Improving a nanobody against a helical target, one mutant at a time

The target is a DUF7795 domain-containing protein from Marchantiales; the sequence used may be only one domain of it.

Target sequence: MGEIEEAFKLFMDWVVYLNGLHKLGGQILVEFAKKLGAYRRAKKEEAEYFARVAAAAHSQRLSLYLGPGSWLEDTSKALAAKLDSATTRLWIYLNEAHECLNHLAGISKDAIEEHSEHEATRELERFNLSTGDEVCAGADRTTRNGKFQGRLPFSEYSSMMALIYKMLEEDYNMQRKIVEALGLDTPADALTEYCTMWLEQPCIKWYVIDRALSWTQIPEESMS

The binder is a nanobody of 120 residues, and it begins as the first parent.

Starting binder sequence: QVQLQESGGGLVQAGGSLRLSCAASGSTSGLFQYGWYRQAPGKEREFVAGIRGKIRTKYADSVKGRFTISRDNDTVYLQMNSLKPEDTAVYYCAAGDLGPWDRPESWDYWGQGTQVTVSS

Structures and binding outcomes alike are computed from modelled complexes of the two proteins; nothing here is measured. Numbering is sequential along each chain.

In the starting model, the nanobody's three loops lie across helical residues of the target. From CDR1, binder F32 sits against target Y17, G20, L21 and L24. From CDR2, R52 and R56 both form salt bridges with target E96, R56 also pairs with E99, and I55 rests on W14 and Y17. From CDR3, D97 forms a salt bridge with target R89, while L98 and P100 lean on I92. The surface is therefore mixed: greasy and aromatic along one stretch, with charges of both signs nearby. Each mutant below is compared with the parent, the best design so far.

1. Computed D97W vs. the parent: negative for predicted binding. The parent stays. Binder D97 in CDR3 touches target L24 and holds a salt bridge with R89. W97 gains contact with I28 and still lies against L24 and R89, but it carries no charge. The lost salt bridge probably costs more than the added aromatic surface returns.

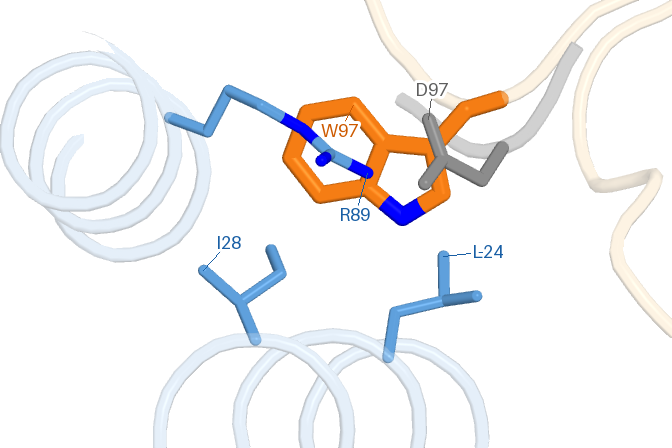
Close-up of D97W, with the old side chain in gray, the new one in orange and target residues L24, I28 and R89 in blue. These views use one predicted model apiece and draw its polar contacts as dashes; the text goes by what most predictions agree on, which may be fewer bonds.

2. Introduced into the binder, G30M + D97E gives a predicted affinity that is improved, and this mutant becomes the parent. In CDR1, G30 had no steady contact; M30 now covers target L24 and Q27. In CDR3, E97 keeps the salt bridge with R89, adds contact with I28 and Y93, and its backbone hydrogen-bonds to Y93. The salt bridge from R56 to E99 is lost. More apolar surface and a retained negative charge plausibly help, but the two substitutions are not separated.

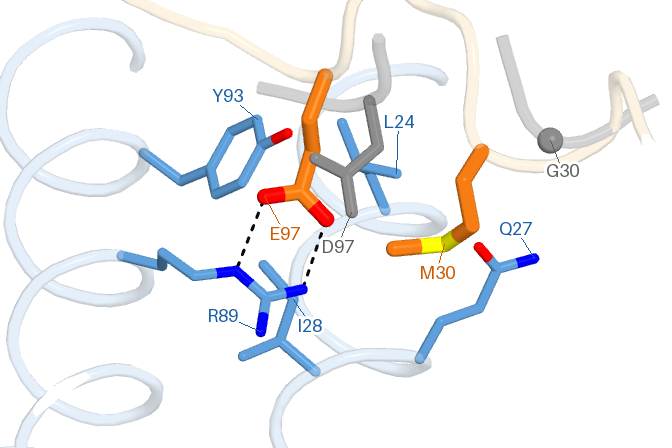
Close-up of G30M and D97E with target residues L24, Q27, I28, R89 and Y93.

3. Variant R52Y + L98W: predicted target affinity versus the parent is far lower. The parent stays. R52 in CDR2 packs against target Y17 and pairs with E96; L98 in CDR3 rests on I92, Y93 and E96. The model places neither new side chain with confidence. Tyrosine cannot replace arginine's positive charge, a likely part of the loss, though the pair leaves each share unknown.

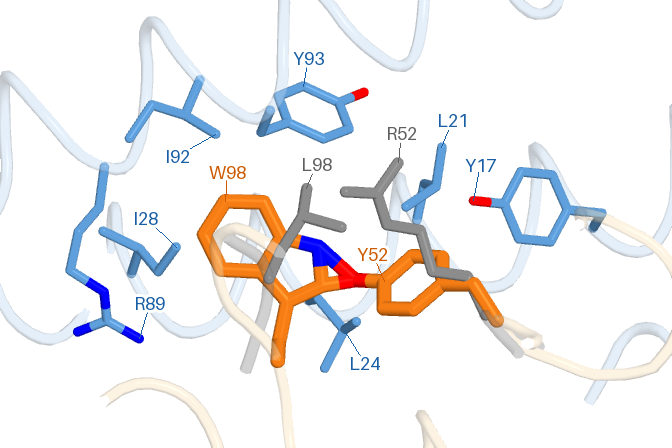
Close-up of R52Y and L98W with target residues Y17, L21, L24, I28, R89, I92 and Y93.

4. Computed F32R vs. the parent: strongly negative for predicted binding. The parent stays. F32 in CDR1 fills a patch made by target Y17, G20, L21 and L24. The position of R32 is uncertain in the model. A charged side chain is probably a poor match for the leucines that the phenyl ring had covered.

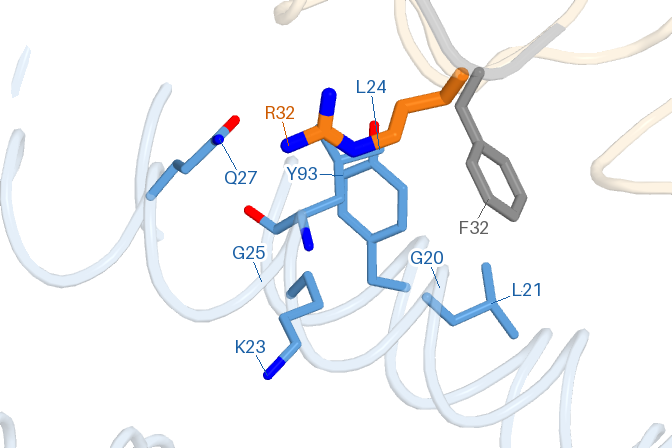
Close-up of F32R, laid onto the earlier design's pose, with target residues G20, L21, K23, L24, G25, Q27 and Y93.

5. Introduced into the binder, R52F gives a predicted affinity that is severely compromised. The parent stays. R52 touches target Y17 and E96 and forms a salt bridge with E96; F52 has no reliable placement. Phenylalanine might suit Y17, but it cannot answer the acid, which is the likely problem. Here the substitution at 52 stands alone, so the large predicted loss belongs to it.

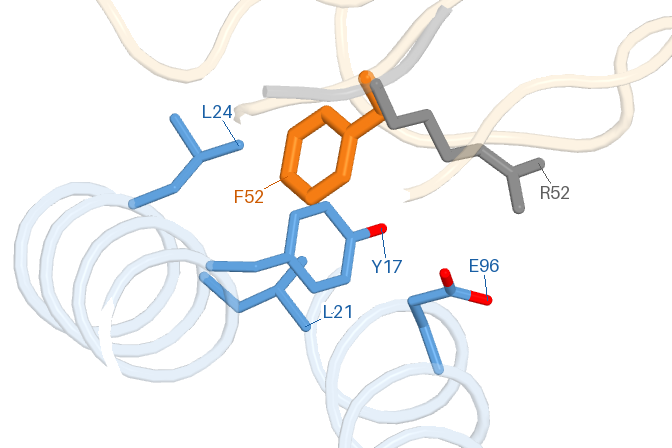
Close-up of R52F, laid onto the earlier design's pose, with target residues Y17, L21, L24 and E96.

6. Variant L98S: predicted target affinity versus the parent is far lower. The parent stays. L98 in CDR3 lies against target I92, Y93 and E96, and the model cannot settle where S98 goes. Serine is smaller and more polar, so it probably leaves the greasy part of this site poorly covered.

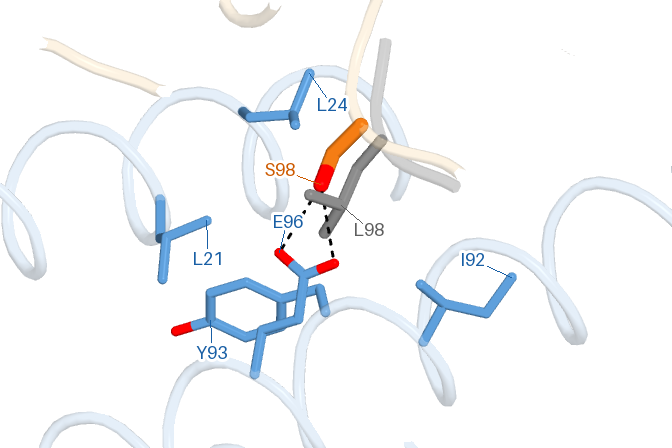
Close-up of L98S with target residues L21, L24, I92, Y93 and E96.

7. Computed F32L + I55T vs. the parent: strongly negative for predicted binding. The parent stays. F32 covers target Y17, G20, L21 and L24, while I55 in CDR2 covers D13, W14 and Y17. Neither replacement is confidently placed. Both are smaller than what they replace, so lost apolar cover is a reasonable suspicion, but the blame cannot be divided.

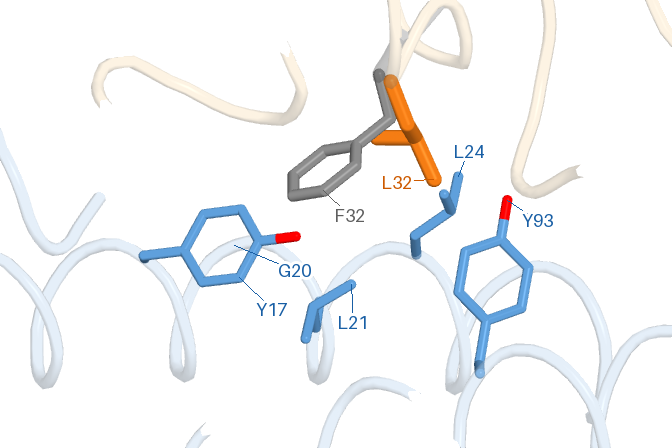
Close-up of F32L, laid onto the earlier design's pose, with target residues Y17, G20, L21, L24 and Y93.

8. Introduced into the binder, L98I gives a predicted affinity that is improved, and this mutant becomes the parent. I98 meets the same target residues as L98 did: I92, Y93 and E96. Elsewhere, S29 gains a hydrogen bond to Q27 and R56 regains its salt bridge with E99, while M30 loses L24. Isoleucine keeps the apolar character, but the contacts at 98 do not explain why it scores above leucine.

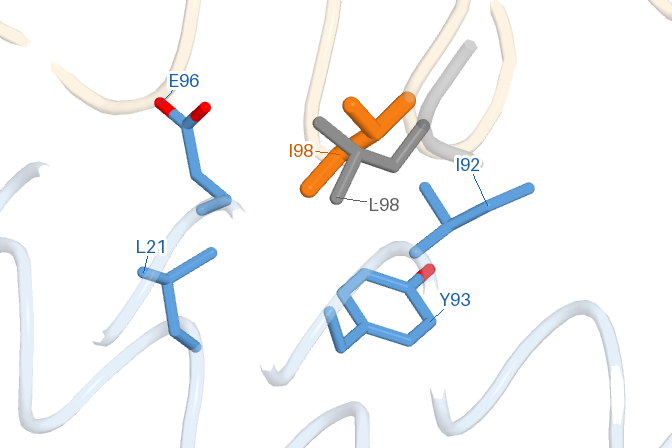
Close-up of L98I with target residues L21, I92, Y93 and E96.

9. Variant R52K + E97D: predicted target affinity versus the parent is lower. The parent stays. K52 keeps R52's contacts with target Y17 and E96, including the salt bridge. D97 keeps its salt bridge with R89 and touches L24, but loses the packing and hydrogen bond to Y93. The shorter acid may fit less well, although the pair does not prove it.

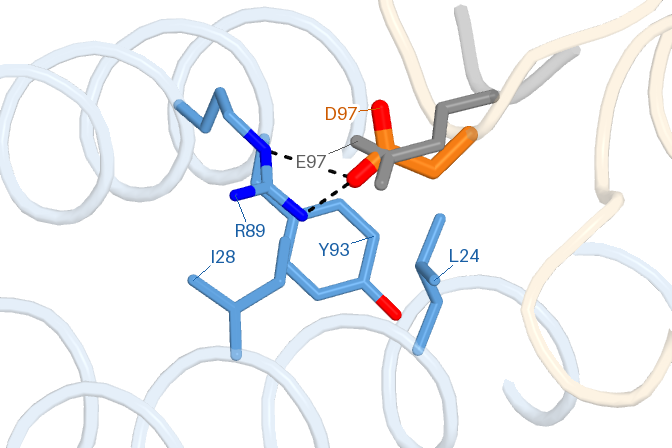
Close-up of E97D with target residues L24, I28, R89 and Y93.

10. Computed K54H + E97D vs. the parent: strongly negative for predicted binding. The parent stays. K54 in CDR2 had no steady contact, whereas H54 touches target V16 and Y17. D97 retains E97's contacts with R89 and Y93, and the hydrogen bond from S29 to Q27 disappears. These contacts do not account for so large a drop.

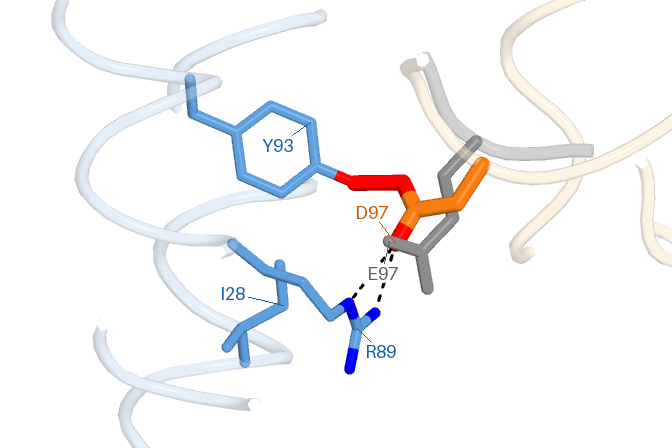
Close-up of E97D with target residues I28, R89 and Y93.

11. Introduced into the binder, R56N + E97D gives a predicted affinity that is severely compromised. The parent stays. N56 still packs on target W14 and Y17, but hydrogen bonds to Y17 and E96 replace R56's salt bridges with E96 and E99. D97 keeps only its salt bridge with R89, having lost Y93. The shorter acid's smaller surface may contribute; this mutant alone cannot say which substitution matters more.

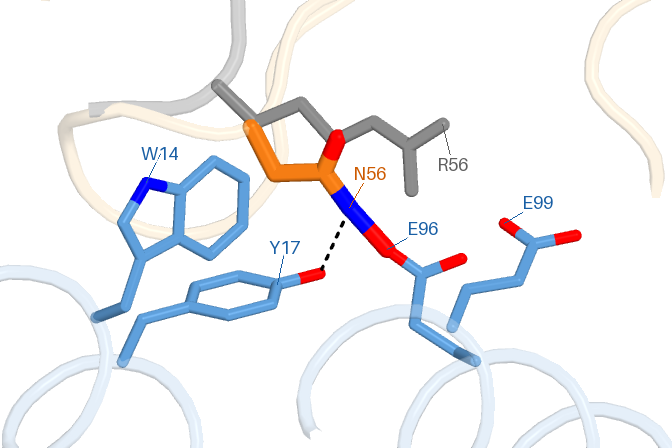
Close-up of R56N with target residues W14, Y17, E96 and E99.

12. Variant F32L + I98M: predicted target affinity versus the parent is far lower. The parent stays. L32 retains only target L24 of the four residues F32 touched, while M98 still meets I92, Y93 and E96. Leucine's smaller, non-aromatic side chain probably covers the CDR1 patch less well, though methionine's share is not isolated.

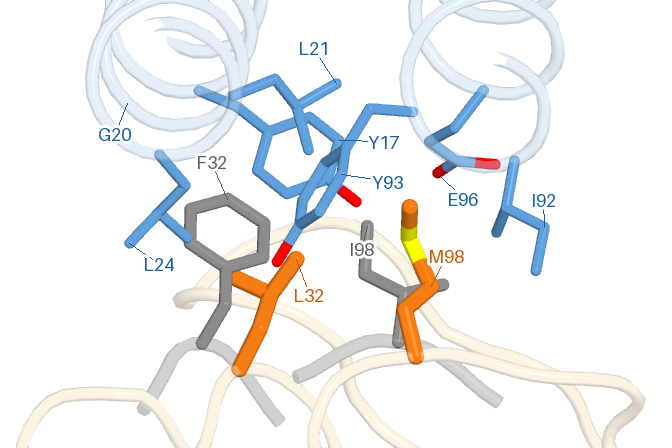
Close-up of F32L and I98M with target residues Y17, G20, L21, L24, I92, Y93 and E96.

13. Computed R56N vs. the parent: flat for predicted binding. The parent stays. N56 packs on target W14 and Y17 and hydrogen-bonds to Y17 and E96, in place of two salt bridges. Its polar contacts may offset the lost charge. Mutant 11 differs from this one only by E97D, so in that setting the shorter acid appears to carry the large predicted penalty.

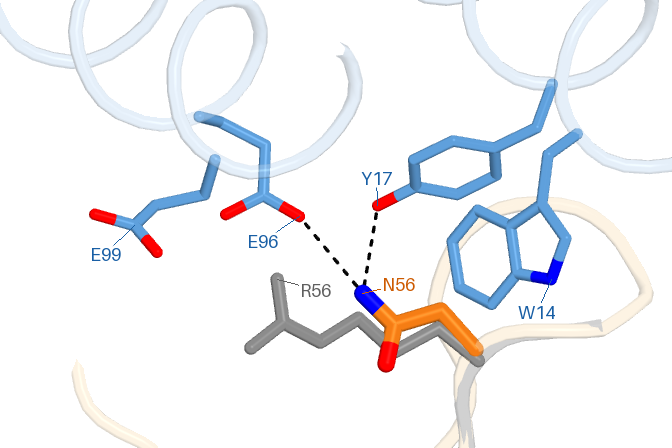
Close-up of R56N with target residues W14, Y17, E96 and E99.

14. Introduced into the binder, I98K gives a predicted affinity that is severely compromised. The parent stays. I98 rests on target I92, Y93 and E96; K98 has no dependable position. Although E96 is acidic, a charged lysine is probably a poor substitute for apolar contact with I92 and Y93.

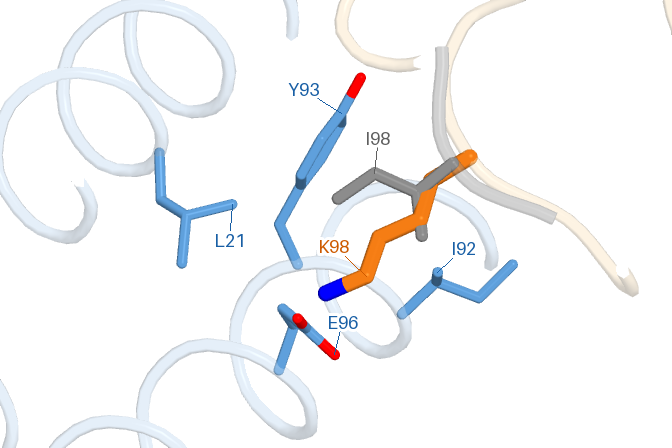
Close-up of I98K, laid onto the earlier design's pose, with target residues L21, I92, Y93 and E96.

15. Variant I55K: predicted target affinity versus the parent is far lower. The parent stays. I55 in CDR2 lies against target D13, W14 and Y17, and K55 is not confidently modelled. A nearby acid does not rescue the change; losing apolar cover over the two aromatic residues is the likelier cost.

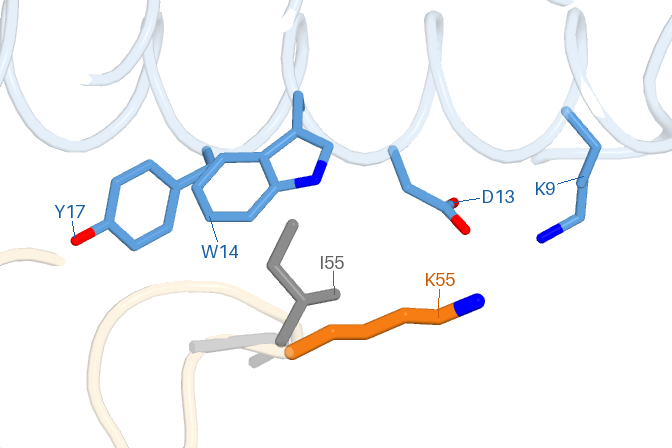
Close-up of I55K, laid onto the earlier design's pose, with target residues K9, D13, W14 and Y17.

16. Computed S29T + R56F vs. the parent: strongly negative for predicted binding. The parent stays. S29 in CDR1 hydrogen-bonds to target Q27, and R56 packs on W14 and Y17 while pairing with E96 and E99. Neither new side chain has a trustworthy position. Phenylalanine lacks the polar groups that arginine and asparagine bring to 56, a possible cause, but the threonine came with it.

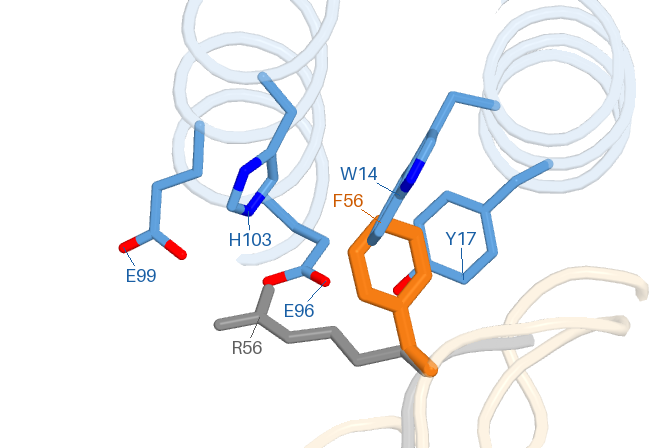
Close-up of R56F, laid onto the earlier design's pose, with target residues W14, Y17, E96, E99 and H103.

17. Introduced into the binder, R52K + R56N gives a predicted affinity that is improved, and this mutant becomes the parent. K52 keeps its contact with target Y17 and the salt bridge with E96. N56 packs on W14 and Y17 and hydrogen-bonds to Y17. M30 regains L24, and E97 now touches L24 and I28 but gives up Y93. R56N alone was flat, so the gain may depend on K52, perhaps by keeping one positive charge near E96; K52 was never tried alone.

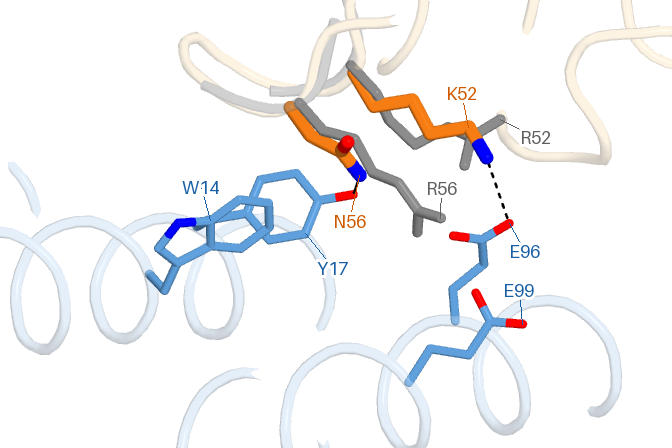
Close-up of R52K and R56N with target residues W14, Y17, E96 and E99.

The best design overall is this last parent, which carries G30M, R52K, R56N, D97E and L98I relative to the start. Its predicted affinity is far higher than that of the starting design, and its interface is modelled with confidence.

Final binder sequence: QVQLQESGGGLVQAGGSLRLSCAASGSTSMLFQYGWYRQAPGKEREFVAGIKGKINTKYADSVKGRFTISRDNDTVYLQMNSLKPEDTAVYYCAAGEIGPWDRPESWDYWGQGTQVTVSS

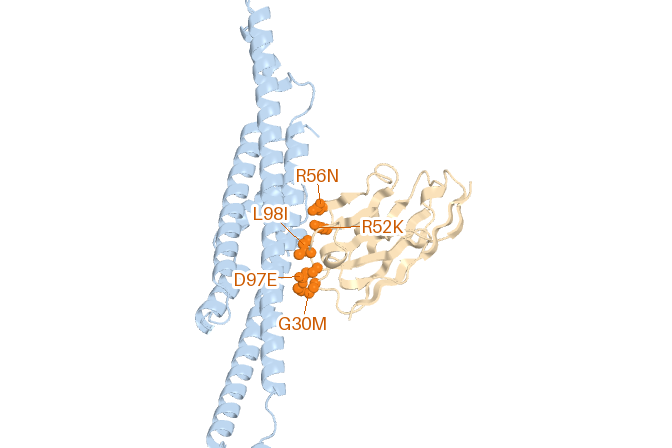
The whole final complex, with the target in pale blue, the binder in pale orange and the side chains that differ from the start as orange spheres.

What does this target want from a binder? The predictions favor an aromatic side chain at binder position 32, where phenylalanine covers target Y17, G20, L21 and L24; arginine fails there by a wide margin, and leucine appears only in losing pairs. They favor an apolar residue at 55 over W14 and Y17, with lysine strongly disfavored. At 98 they favor isoleucine over leucine, and serine or lysine should be avoided.

Charge matters in two places. Position 52 needs a positive side chain for target E96: arginine and lysine both keep the salt bridge, while phenylalanine loses heavily. Position 97 needs an acid for R89, and glutamate looks better than aspartate, though that rests on combined substitutions. Tryptophan there is predicted to be worse.

Position 56 is more forgiving. Arginine and asparagine are predicted to be similar on their own, and asparagine does well beside K52; phenylalanine is doubtful, having been tried only with S29T. Methionine at 30 adds contact with L24 and Q27, but its separate value is untested. In short, the predictions favor greasy cover over the target's leucines and aromatics, opposite charges at E96 and R89, and caution about swapping either kind of side chain for the other.